The target is a type II toxin-antitoxin system HicB family antitoxin from Acidobacteriota, possibly a single domain of it: MKSEAVSLPVIAGVPLDCSFWLEDDGWSGVCERLSVIVRGGSFEDAKKNMEAALQDHIERVLCEHLGRSSQRIA

The starting antibody Fv, numbered sequentially along its heavy (H:) and light (L:) chains, is: VH: EVQLQQSGAELVKPGASVKISCKASGYIFRPHHMNWVKQSRGKSLEWIGYILPVLDRTNYNQRFKGKATLTVDKSSSTAYIQLNSLTSEDSAVYYCARLLHLLLGAMDYWGQGTSVTVSS VL: DIVMTQTTSSLSASLGDRVTISCRASQDISGNLNWYQQKPDGTVKLLLYYTSFLQSGVPSRFSGSGSGTDYSLTISNLEPEDIATYYCQQYEDDSSTFGGGTKLEIK

Predicted complex (target, then binder):
């Protein structure tokens, strides 16, 4: 019997706390746990930008960790 | 390239205060926590606390509450630690270290260290 | 506080050797452990994070393993630049503690 490699698409929701505030020239937002900061012309723009930045950051971190693990042999 | 440049060595008398600077360059300063770490001669590293520049939010090791005060100047991308009421037990090398992010807790870049000597 | 113990304070080895540095936590830390290298001049660098992930620029001869309370750092093919003290560090959201360090010397 041969094993078969398959790709499994996985979707997970991760609640991440973010802070948003108004500055002189627009809105800023930060996700403290992931050290991600964004700007926007409105709160809604900053929120949308944060959602995109977090998605991109999480995908990048996963790709890097899959490539950087030194080994998992006991 | 990420660099953390600390101010020079300090020789101070007991009871005085000292303020050490850590100037950051090569990355976006505001969203990354800055840690401070103490190393007494011949001893291990001891975490003092961190500050998040964008919010001025601090978190201190309980052992250093009242001894250390962490601040930042966002316009110059500089973090500071002030040590009060110095005694000989405060003689150590003090490092600043950038936190990659809270999720992993890794201090990925370190300053060169600042020696503080408290002499009677 | 979680106590981090590096039982071996000093270790001597030859160039080309494979050495293993141990770190034990006083309670399960679920792989939340980082490794640092401190050179004799005081320079500190992150080597590994979350048990086994290599920091950018760290040679692949460095590796990490462990789970629960027991963790280790392995250096394969020891080189002269590896003369340093190695510290483990556990992480929690609002605290961090370091091991006592293991000084590596090359004979």
């Amino acid at each position: 019997m041969k094993s078969e490699a398959v790709s499994l698409p996985v979707i997970a929701g991760v609640p991440l706390d973010c802070s948003f505030w108004l500055e002189d020239d627009g809105w800023s937002g930060v996700c403290e746990r992931l050290s991600v900061i964004v700007r926007g012309g409105s709160f809604e723009d900053a929120k949308k930008n944060m959602e995109a930045a977090l998605q991109d950051h999480i995908e990048r971190v996963l790709c890097e960790h899959l490539g950087r693990s030194s080994q998992r042999i006991a | 390239e990420v660099q953390l440049q600390q101010s020079g060595a300090e020789l101070v008398k007991p009871g005085a205060s000292v303020k050490i600077s850590c100037k950051a360059s090569g990355y976006i300063f505001r969203p990354h926590h800055m840690n401070w770490v103490k190393q007494s001669r011949g001893k291990s590293l001891e975490w003092i606390g961190y500050i998040l520049p964008v919010l001025d939010r601090t978190n201190y090791n309980q052992r250093f509450k009242g001894k250390a005060t962490l601040t930042v100047d966002k316009s110059s991308s500089t973090a500071y630690i002030q040590l009060n009421s110095l005694t000989s037990e405060d003689s150590a090398v003090y490092y600043c270290a950038r936190l990659l992010h809270l999720l992993l807790g890794a201090m990925d870049y370190w300053g060169q260290g600042t020696s503080v000597t408290v002499s009677s | 506080d979680i106590v981090m113990t590096q039982t071996t304070s000093s270790l001597s080895a030859s160039l080309g050797d494979r050495v293993t540095i141990s770190c034990r936590a006083s309670q399960d830390i679920s792989g939340n452990l980082n490794w640092y290298q401190q050179k004799p001049d005081g320079t500190v660098k992150l080597l590994l994070y979350y048990t086994s992930f290599l920091q950018s620029g760290v040679p692949s001869r460095f590796s990490g393993s462990g789970s629960g309370t027991d963790y280790s750092l392995t250096i394969s093919n020891l080189e002269p630049e590896d003369i340093a003290t190695y510290y483990c560090q556990q992480y929690e959201d609002d605290s961090s503690t370091f091991g006592g360090g293991t000084k590596l010397e090359i004979k």

All structures and binding effects described here are inferred by computation, not observed in experiments.

## Variant 1

The edits are H: arginine 57 to glutamine in CDR-H2 and L: serine 52 to asparagine in CDR-L2. The starting design has no reliable pose, so neither old residue has known partners. Judged against this parent sequence, the pair confers diminished predicted binding. The variant cannot be placed reliably either, leaving no contacts to explain the decline.

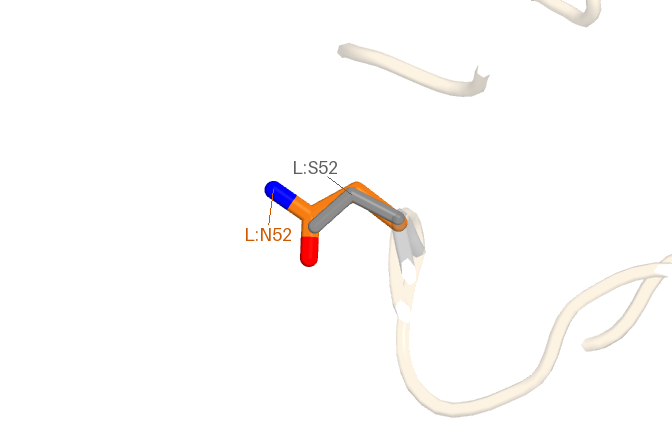
L: serine 52 to asparagine, with the old binder laid onto the new pose, the old side chain gray, the new one orange, and no target residue (otherwise blue) near enough to draw. The close-ups each come from a single predicted structure, whose polar contacts are dashed; the description keeps to bonds found in a majority of the models.

## Variant 2

Two CDR-H3 edits come together, H: histidine 101 to asparagine and H: leucine 104 to tyrosine, again with no dependable prior contacts. Our model estimates that they boost binding, and both enter the parent sequence.

A pose now emerges. H:Asn101 rests against the target's Leu34, and H:Tyr104 hydrogen-bonds to Glu64 and His65 (unprefixed residues are always the target's). Tyrosine offers a hydroxyl that leucine lacks, which may anchor the loop to this polar stretch of helix, though either edit could be responsible.

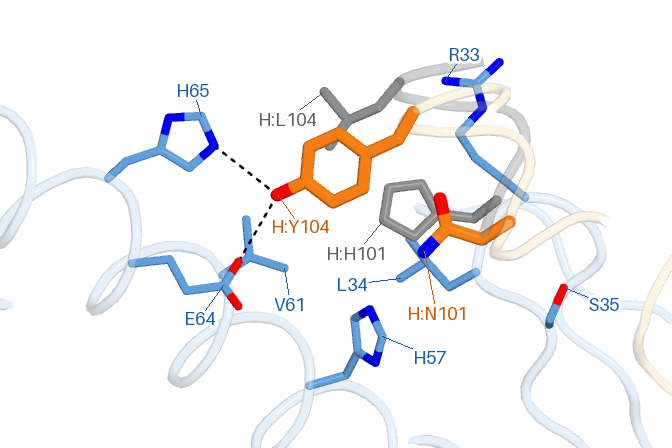
H: histidine 101 to asparagine and H: leucine 104 to tyrosine, with target residues including Leu34, Glu64 and His65.

## Variant 3

The edit is H: leucine 52 to glutamine, at a CDR-H2 position that lies against Glu32. The variant is predicted to bind the target better and becomes the parent sequence.

H:Gln52 keeps that contact, and a polar amide probably suits the acidic neighbor better than leucine does. H:His33 now touches and hydrogen-bonds to Glu32, and H:Pro31 meets Val36. Meanwhile H:Leu55 leaves Trp21, and H:Arg57 stops packing against Glu32.

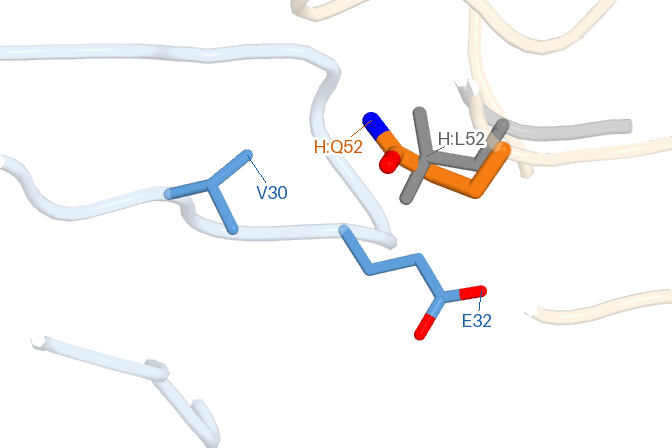
H: leucine 52 to glutamine, with the target's Val30 and Glu32.

## Variant 4

This variant combines H: arginine 30 to isoleucine with H: valine 54 to isoleucine. In CDR-H1, H:Arg30 forms a salt bridge with Glu23 and leans on Ile37, while H:Val54 in CDR-H2 touches Trp21. The pair greatly weakens computed binding to the target and is dropped.

No trustworthy pose remains. Isoleucine cannot replace the charge pairing with Glu23, and extra bulk at H:54 may crowd Trp21, but the two effects are not separated.

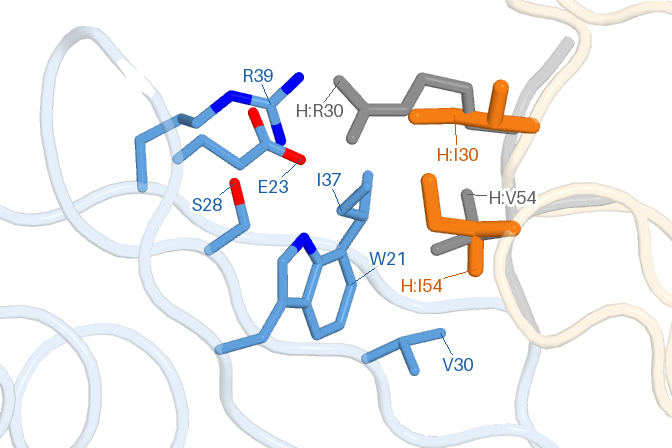
H: arginine 30 to isoleucine and H: valine 54 to isoleucine, with target residues including Trp21, Glu23 and Ile37.

## Variant 5

The edits are H: leucine 99 to isoleucine and H: tyrosine 104 to proline. H:Leu99 only grazes Ser35, and H:Tyr104 hydrogen-bonds to His65 in the current parent sequence. Predicted binding after these edits deteriorates sharply, so neither is kept.

The pose becomes uncertain. Proline removes the hydroxyl and restricts the backbone, so it may both detach and reshape CDR-H3. The branching of H:Ile99 could also contribute.

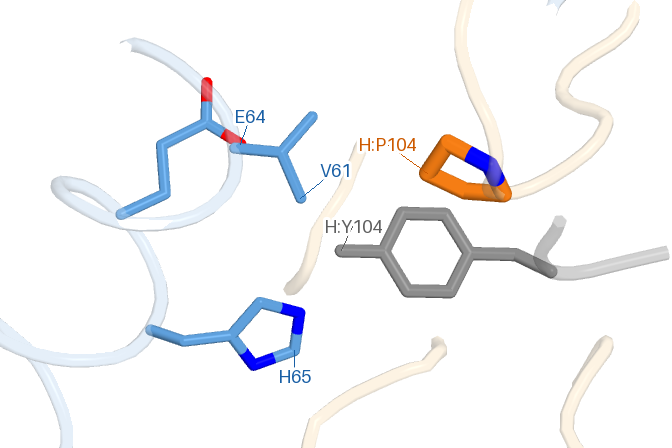
H: tyrosine 104 to proline, with the target's Val61, Glu64 and His65.

## Variant 6

Here H: arginine 30 to leucine accompanies H: proline 31 to histidine. H:Arg30 pairs with Glu23 and touches Ile37. H:Pro31 lies along Ser35, Val36 and Ile37, with a backbone hydrogen bond to Ser35. In this binder, the edits strongly reduce modelled binding and are discarded.

The model finds no convincing placement. As in variant 4, a hydrophobic residue replaces the salt-bridging arginine, a plausible shared cause. Losing proline may also loosen the loop's fit against the target strand.

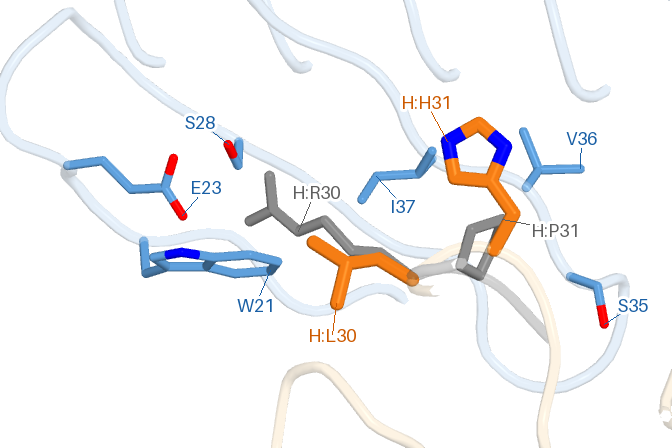
H: arginine 30 to leucine and H: proline 31 to histidine, laid onto the earlier design's pose, with target residues including Glu23, Ser35 and Ile37.

## Variant 7

The single edit is H: arginine 57 to leucine, where arginine forms a salt bridge with Glu32. Judged against the parent sequence, it confers greatly diminished predicted binding and is rejected.

This edit alone costs the binder its reliable pose. The likely reason is that Glu32 loses its positive partner. Neutral glutamine here also fared worse in variant 1, although alongside another edit and without a settled pose.

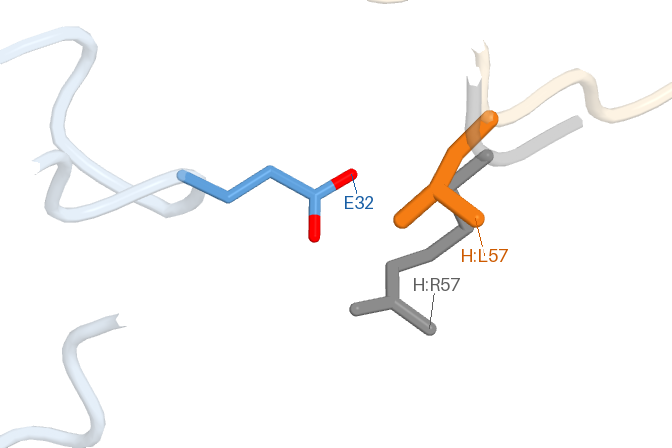
H: arginine 57 to leucine, with the target's Glu32.

## Variant 8

The edit is H: leucine 102 to isoleucine. This CDR-H3 leucine packs against Glu32 and Arg33, and its backbone hydrogen-bonds to the backbone of Arg33. Our model estimates that the edit diminishes binding severely, so leucine stays.

The variant has no dependable pose. Isoleucine is the same size but branches next to the main chain, where it may disturb the close approach that backbone pairing requires.

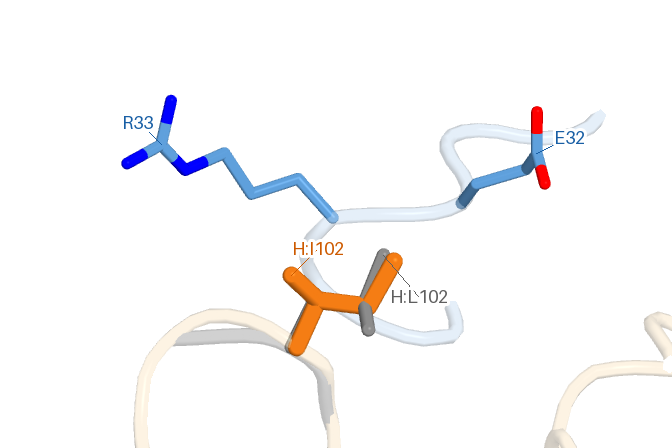
H: leucine 102 to isoleucine, with the target's Glu32 and Arg33.

## Variant 9

The edits are H: leucine 55 to phenylalanine and L: asparagine 32 to glycine. H:Leu55 in CDR-H2 touches Val30 and Glu32, while L:Asn32 in CDR-L1 has no lasting target contact. The variant is expected to bind the target better, and both edits are carried forward.

H:Phe55 lies against Ser19 and Trp21 instead, plausibly because a broad ring suits the tryptophan's flat surface. H:Arg57 resumes packing on Glu32, which loses its hydrogen bond with H:His33 and its contact with H:Leu102. L:Gly32 stays clear of the target, but an indirect contribution cannot be excluded.

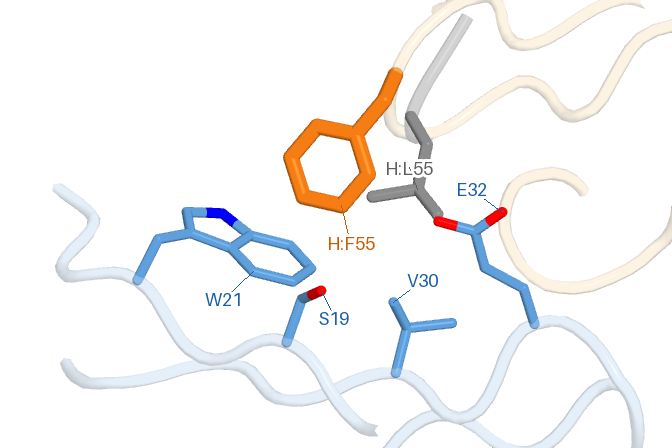
H: leucine 55 to phenylalanine, with the target's Ser19, Trp21, Val30 and Glu32.

## Variant 10

This variant joins H: leucine 100 to aspartate with L: phenylalanine 53 to proline. H:Leu100 makes a backbone hydrogen bond to Ser35, and L:Phe53 in CDR-L2 spreads across Glu64, His65 and Arg68. Together the edits markedly weaken predicted binding to the target, and the parent sequence stands.

No credible pose survives. Proline cannot cover the helix as the aromatic ring does, and aspartate may be costly to bury in CDR-H3. Either could account for the loss.

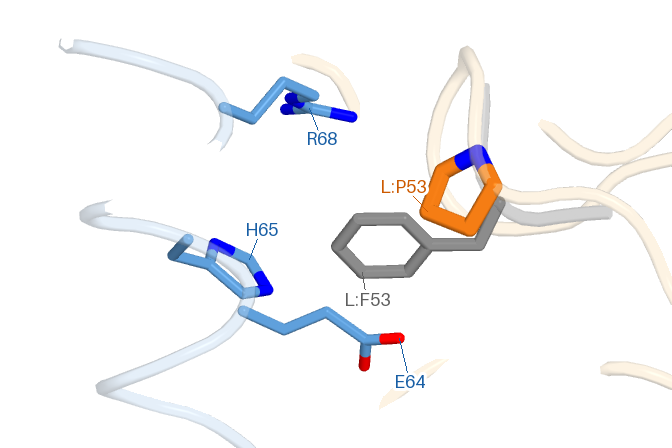
L: phenylalanine 53 to proline, laid onto the earlier design's pose, with the target's Glu64, His65 and Arg68.

## Variant 11

The edits are H: leucine 100 to isoleucine and H: leucine 103 to glutamate. H:Leu100 bonds to Ser35 through its backbone, and H:Leu103 touches Leu34 and Val61. Computed binding after these edits improves, making this the new parent sequence.

H:Ile100 preserves the backbone bond. H:Glu103 gives up Val61 but retains Leu34, and it both packs against Arg33 and forms a salt bridge with it. That charge pairing is a likely source of the gain, though it is not tested alone. H:His33 no longer packs on Glu32, and H:Tyr104 loses its bond to His65.

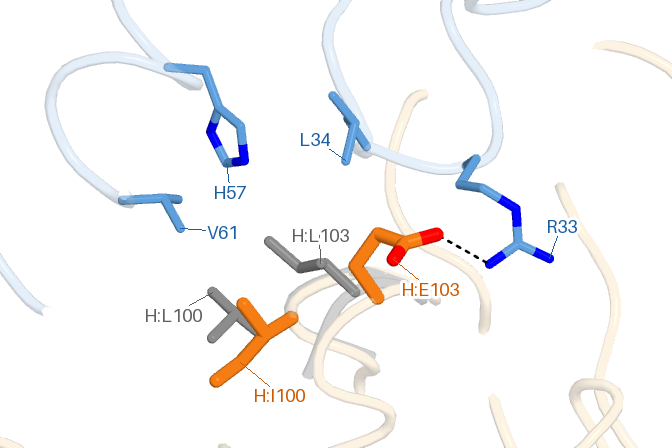
H: leucine 100 to isoleucine and H: leucine 103 to glutamate, with the target's Arg33, Leu34, His57 and Val61.

## Variant 12

The edit is L: tyrosine 49 to isoleucine, at a framework position that just brushes Glu64. In this binder, it reduces predicted binding and is not retained.

L:Ile49 makes no persistent contact, and its neighbors suffer. H:Tyr104 loses its hydrogen bond to Glu64, L:Tyr50 its packing on His65, and L:Ser52 its hydrogen bond to Arg68. The old ring probably helps position these residues against the helix.

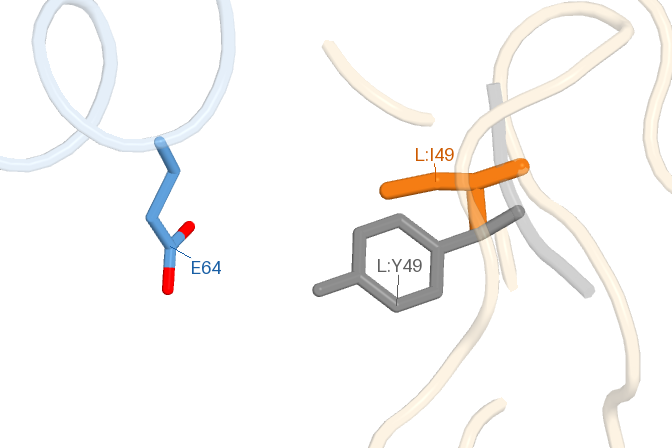
L: tyrosine 49 to isoleucine, with the target's Glu64.

## Variant 13

The edits are L: phenylalanine 53 to leucine and L: aspartate 94 to lysine. L:Phe53 covers Glu64, His65 and Arg68, and L:Asp94 in CDR-L3 forms a salt bridge with Arg33. Judged against the parent sequence, they confer much diminished modelled binding and are set aside.

The binder can no longer be placed with confidence. Lysine would turn attraction to Arg33 into repulsion, and leucine offers the helix less surface. Neither replacement of L:Phe53 is tested alone, so its share remains uncertain.

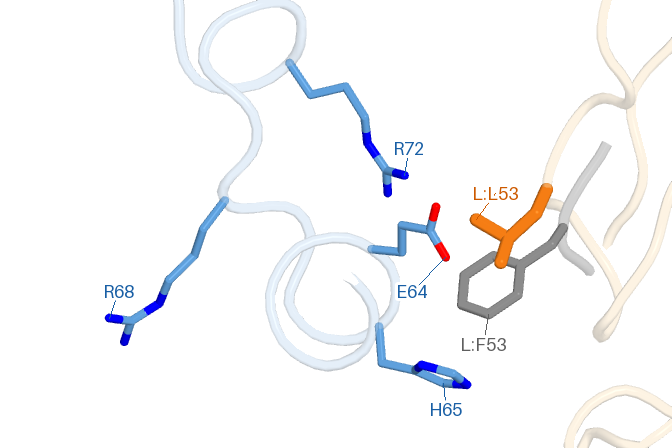
L: phenylalanine 53 to leucine, with the target's Glu64, His65, Arg68 and Arg72.

## Variant 14

Here H: glutamate 103 to aspartate is paired with L: glycine 31 to asparagine. H:Glu103 touches Leu34 and Arg33 and salt-bridges the latter, while L:Gly31 has no consistent partner. Our model estimates that the pair diminishes binding, leaving the parent sequence in place.

H:Asp103 keeps the salt bridge but no longer reaches Leu34, suggesting that length matters as well as charge. L:Tyr49 gains a hydrogen bond to Glu64, but L:Ser52 loses its bond to Arg68 and L:Asp94 its salt bridge to Arg33. L:Asn31 makes no stable contact, though it might act indirectly.

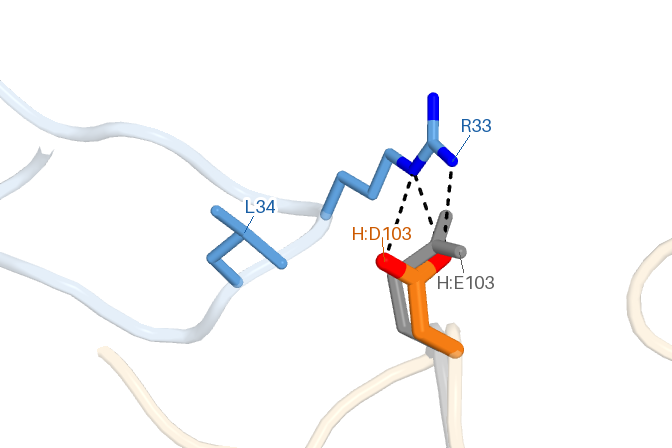
H: glutamate 103 to aspartate, with the target's Arg33 and Leu34.

## Variant 15

The edits are L: serine 30 to arginine in CDR-L1 and L: glutamine 55 to histidine in CDR-L2. Neither old residue engages the target consistently. The variant is predicted to bind about as well as the parent sequence, which is retained.

The new side chains also stay off the target, probably explaining the indifference. The hydrogen bond from L:Ser52 to Arg68 disappears without evident cost.

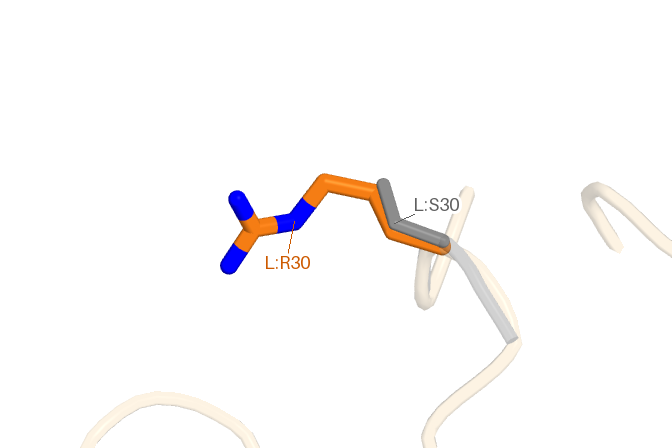
L: serine 30 to arginine, with no target residue close enough to draw.

## Variant 16

This variant combines H: phenylalanine 55 to tyrosine with L: serine 52 to glutamine. H:Phe55 rests on Ser19 and Trp21, and L:Ser52 hydrogen-bonds to Arg68. The edits drastically weaken computed binding to the target and are dropped.

The pose is no longer dependable. Since variant 15 tolerates losing the Arg68 bond, that loss alone seems insufficient. The added hydroxyl at H:55 or the longer side chain at L:52 may instead fit poorly.

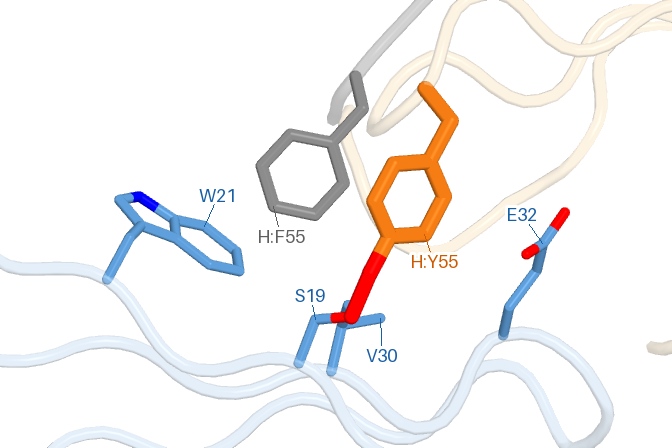
H: phenylalanine 55 to tyrosine, with the target's Ser19, Trp21, Val30 and Glu32.

## Variant 17

The edit L: serine 30 to arginine is made alone, at a position without regular target contact. Predicted binding after it remains comparable, and the parent sequence is unchanged. L:Arg30 finds no steady partner, consistent with a site outside the interface.

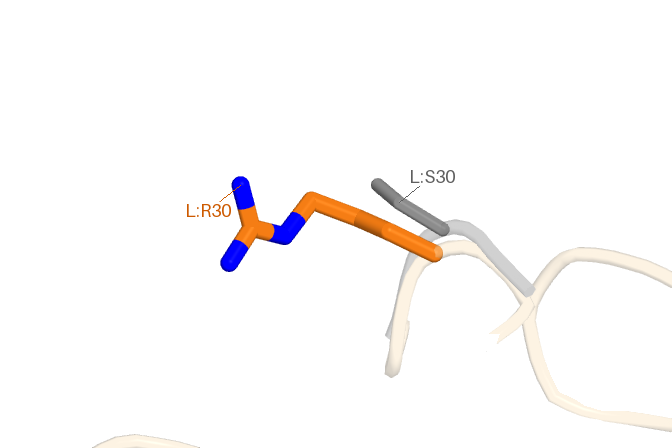
L: serine 30 to arginine, with no target residue within drawing range.

## What the target wants

The best design is variant 11, which carries the edits of variants 2, 3, 9 and 11: VH: EVQLQQSGAELVKPGASVKISCKASGYIFRPHHMNWVKQSRGKSLEWIGYIQPVFDRTNYNQRFKGKATLTVDKSSSTAYIQLNSLTSEDSAVYYCARLINLEYGAMDYWGQGTSVTVSS VL: DIVMTQTTSSLSASLGDRVTISCRASQDISGGLNWYQQKPDGTVKLLLYYTSFLQSGVPSRFSGSGSGTDYSLTISNLEPEDIATYYCQQYEDDSSTFGGGTKLEIK

Its predicted binding is far better than the starting design's, with moderate confidence in the interface.

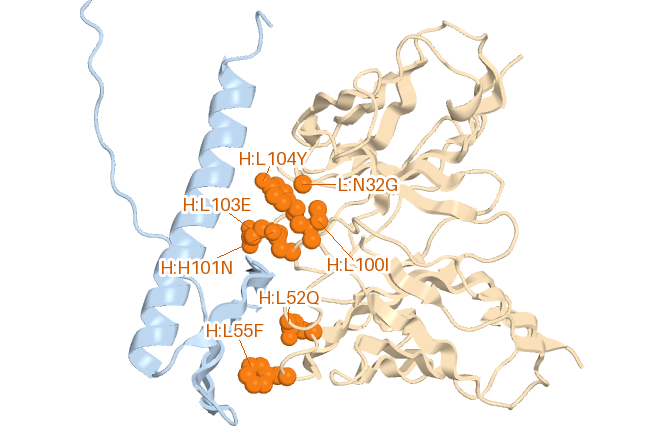
The final complex, with the target pale blue, the binder pale orange, and side chains that differ from the start as orange spheres.

The predictions favor complementary charges: H:Arg57 for Glu32, H:Arg30 for Glu23 despite nearby Arg39, and H:Glu103 and L:Asp94 for Arg33. At H:103 they favor an acid long enough to reach Leu34, and at H:52 a polar glutamine beside Glu32.

They also favor close backbone contact, with H:Pro31 and H:Ile100 bonding to Ser35, H:Leu102 pairing with Arg33, and H:Asn101 resting on Leu34. Trp21 takes the nonpolar H:Val54 and H:Phe55. The helix bearing Glu64, His65 and Arg68 takes aromatics at H:Tyr104, L:Tyr50 and L:Phe53, apparently supported by L:Tyr49, with a small serine at L:52.

The clearest predicted penalties, each from a lone edit, come from removing the charge at H:57, branching H:102 beside its backbone, and replacing the ring at L:49. Paired edits also argue against neutralizing H:30, reversing the charge at L:94, and putting proline at H:104 or L:53.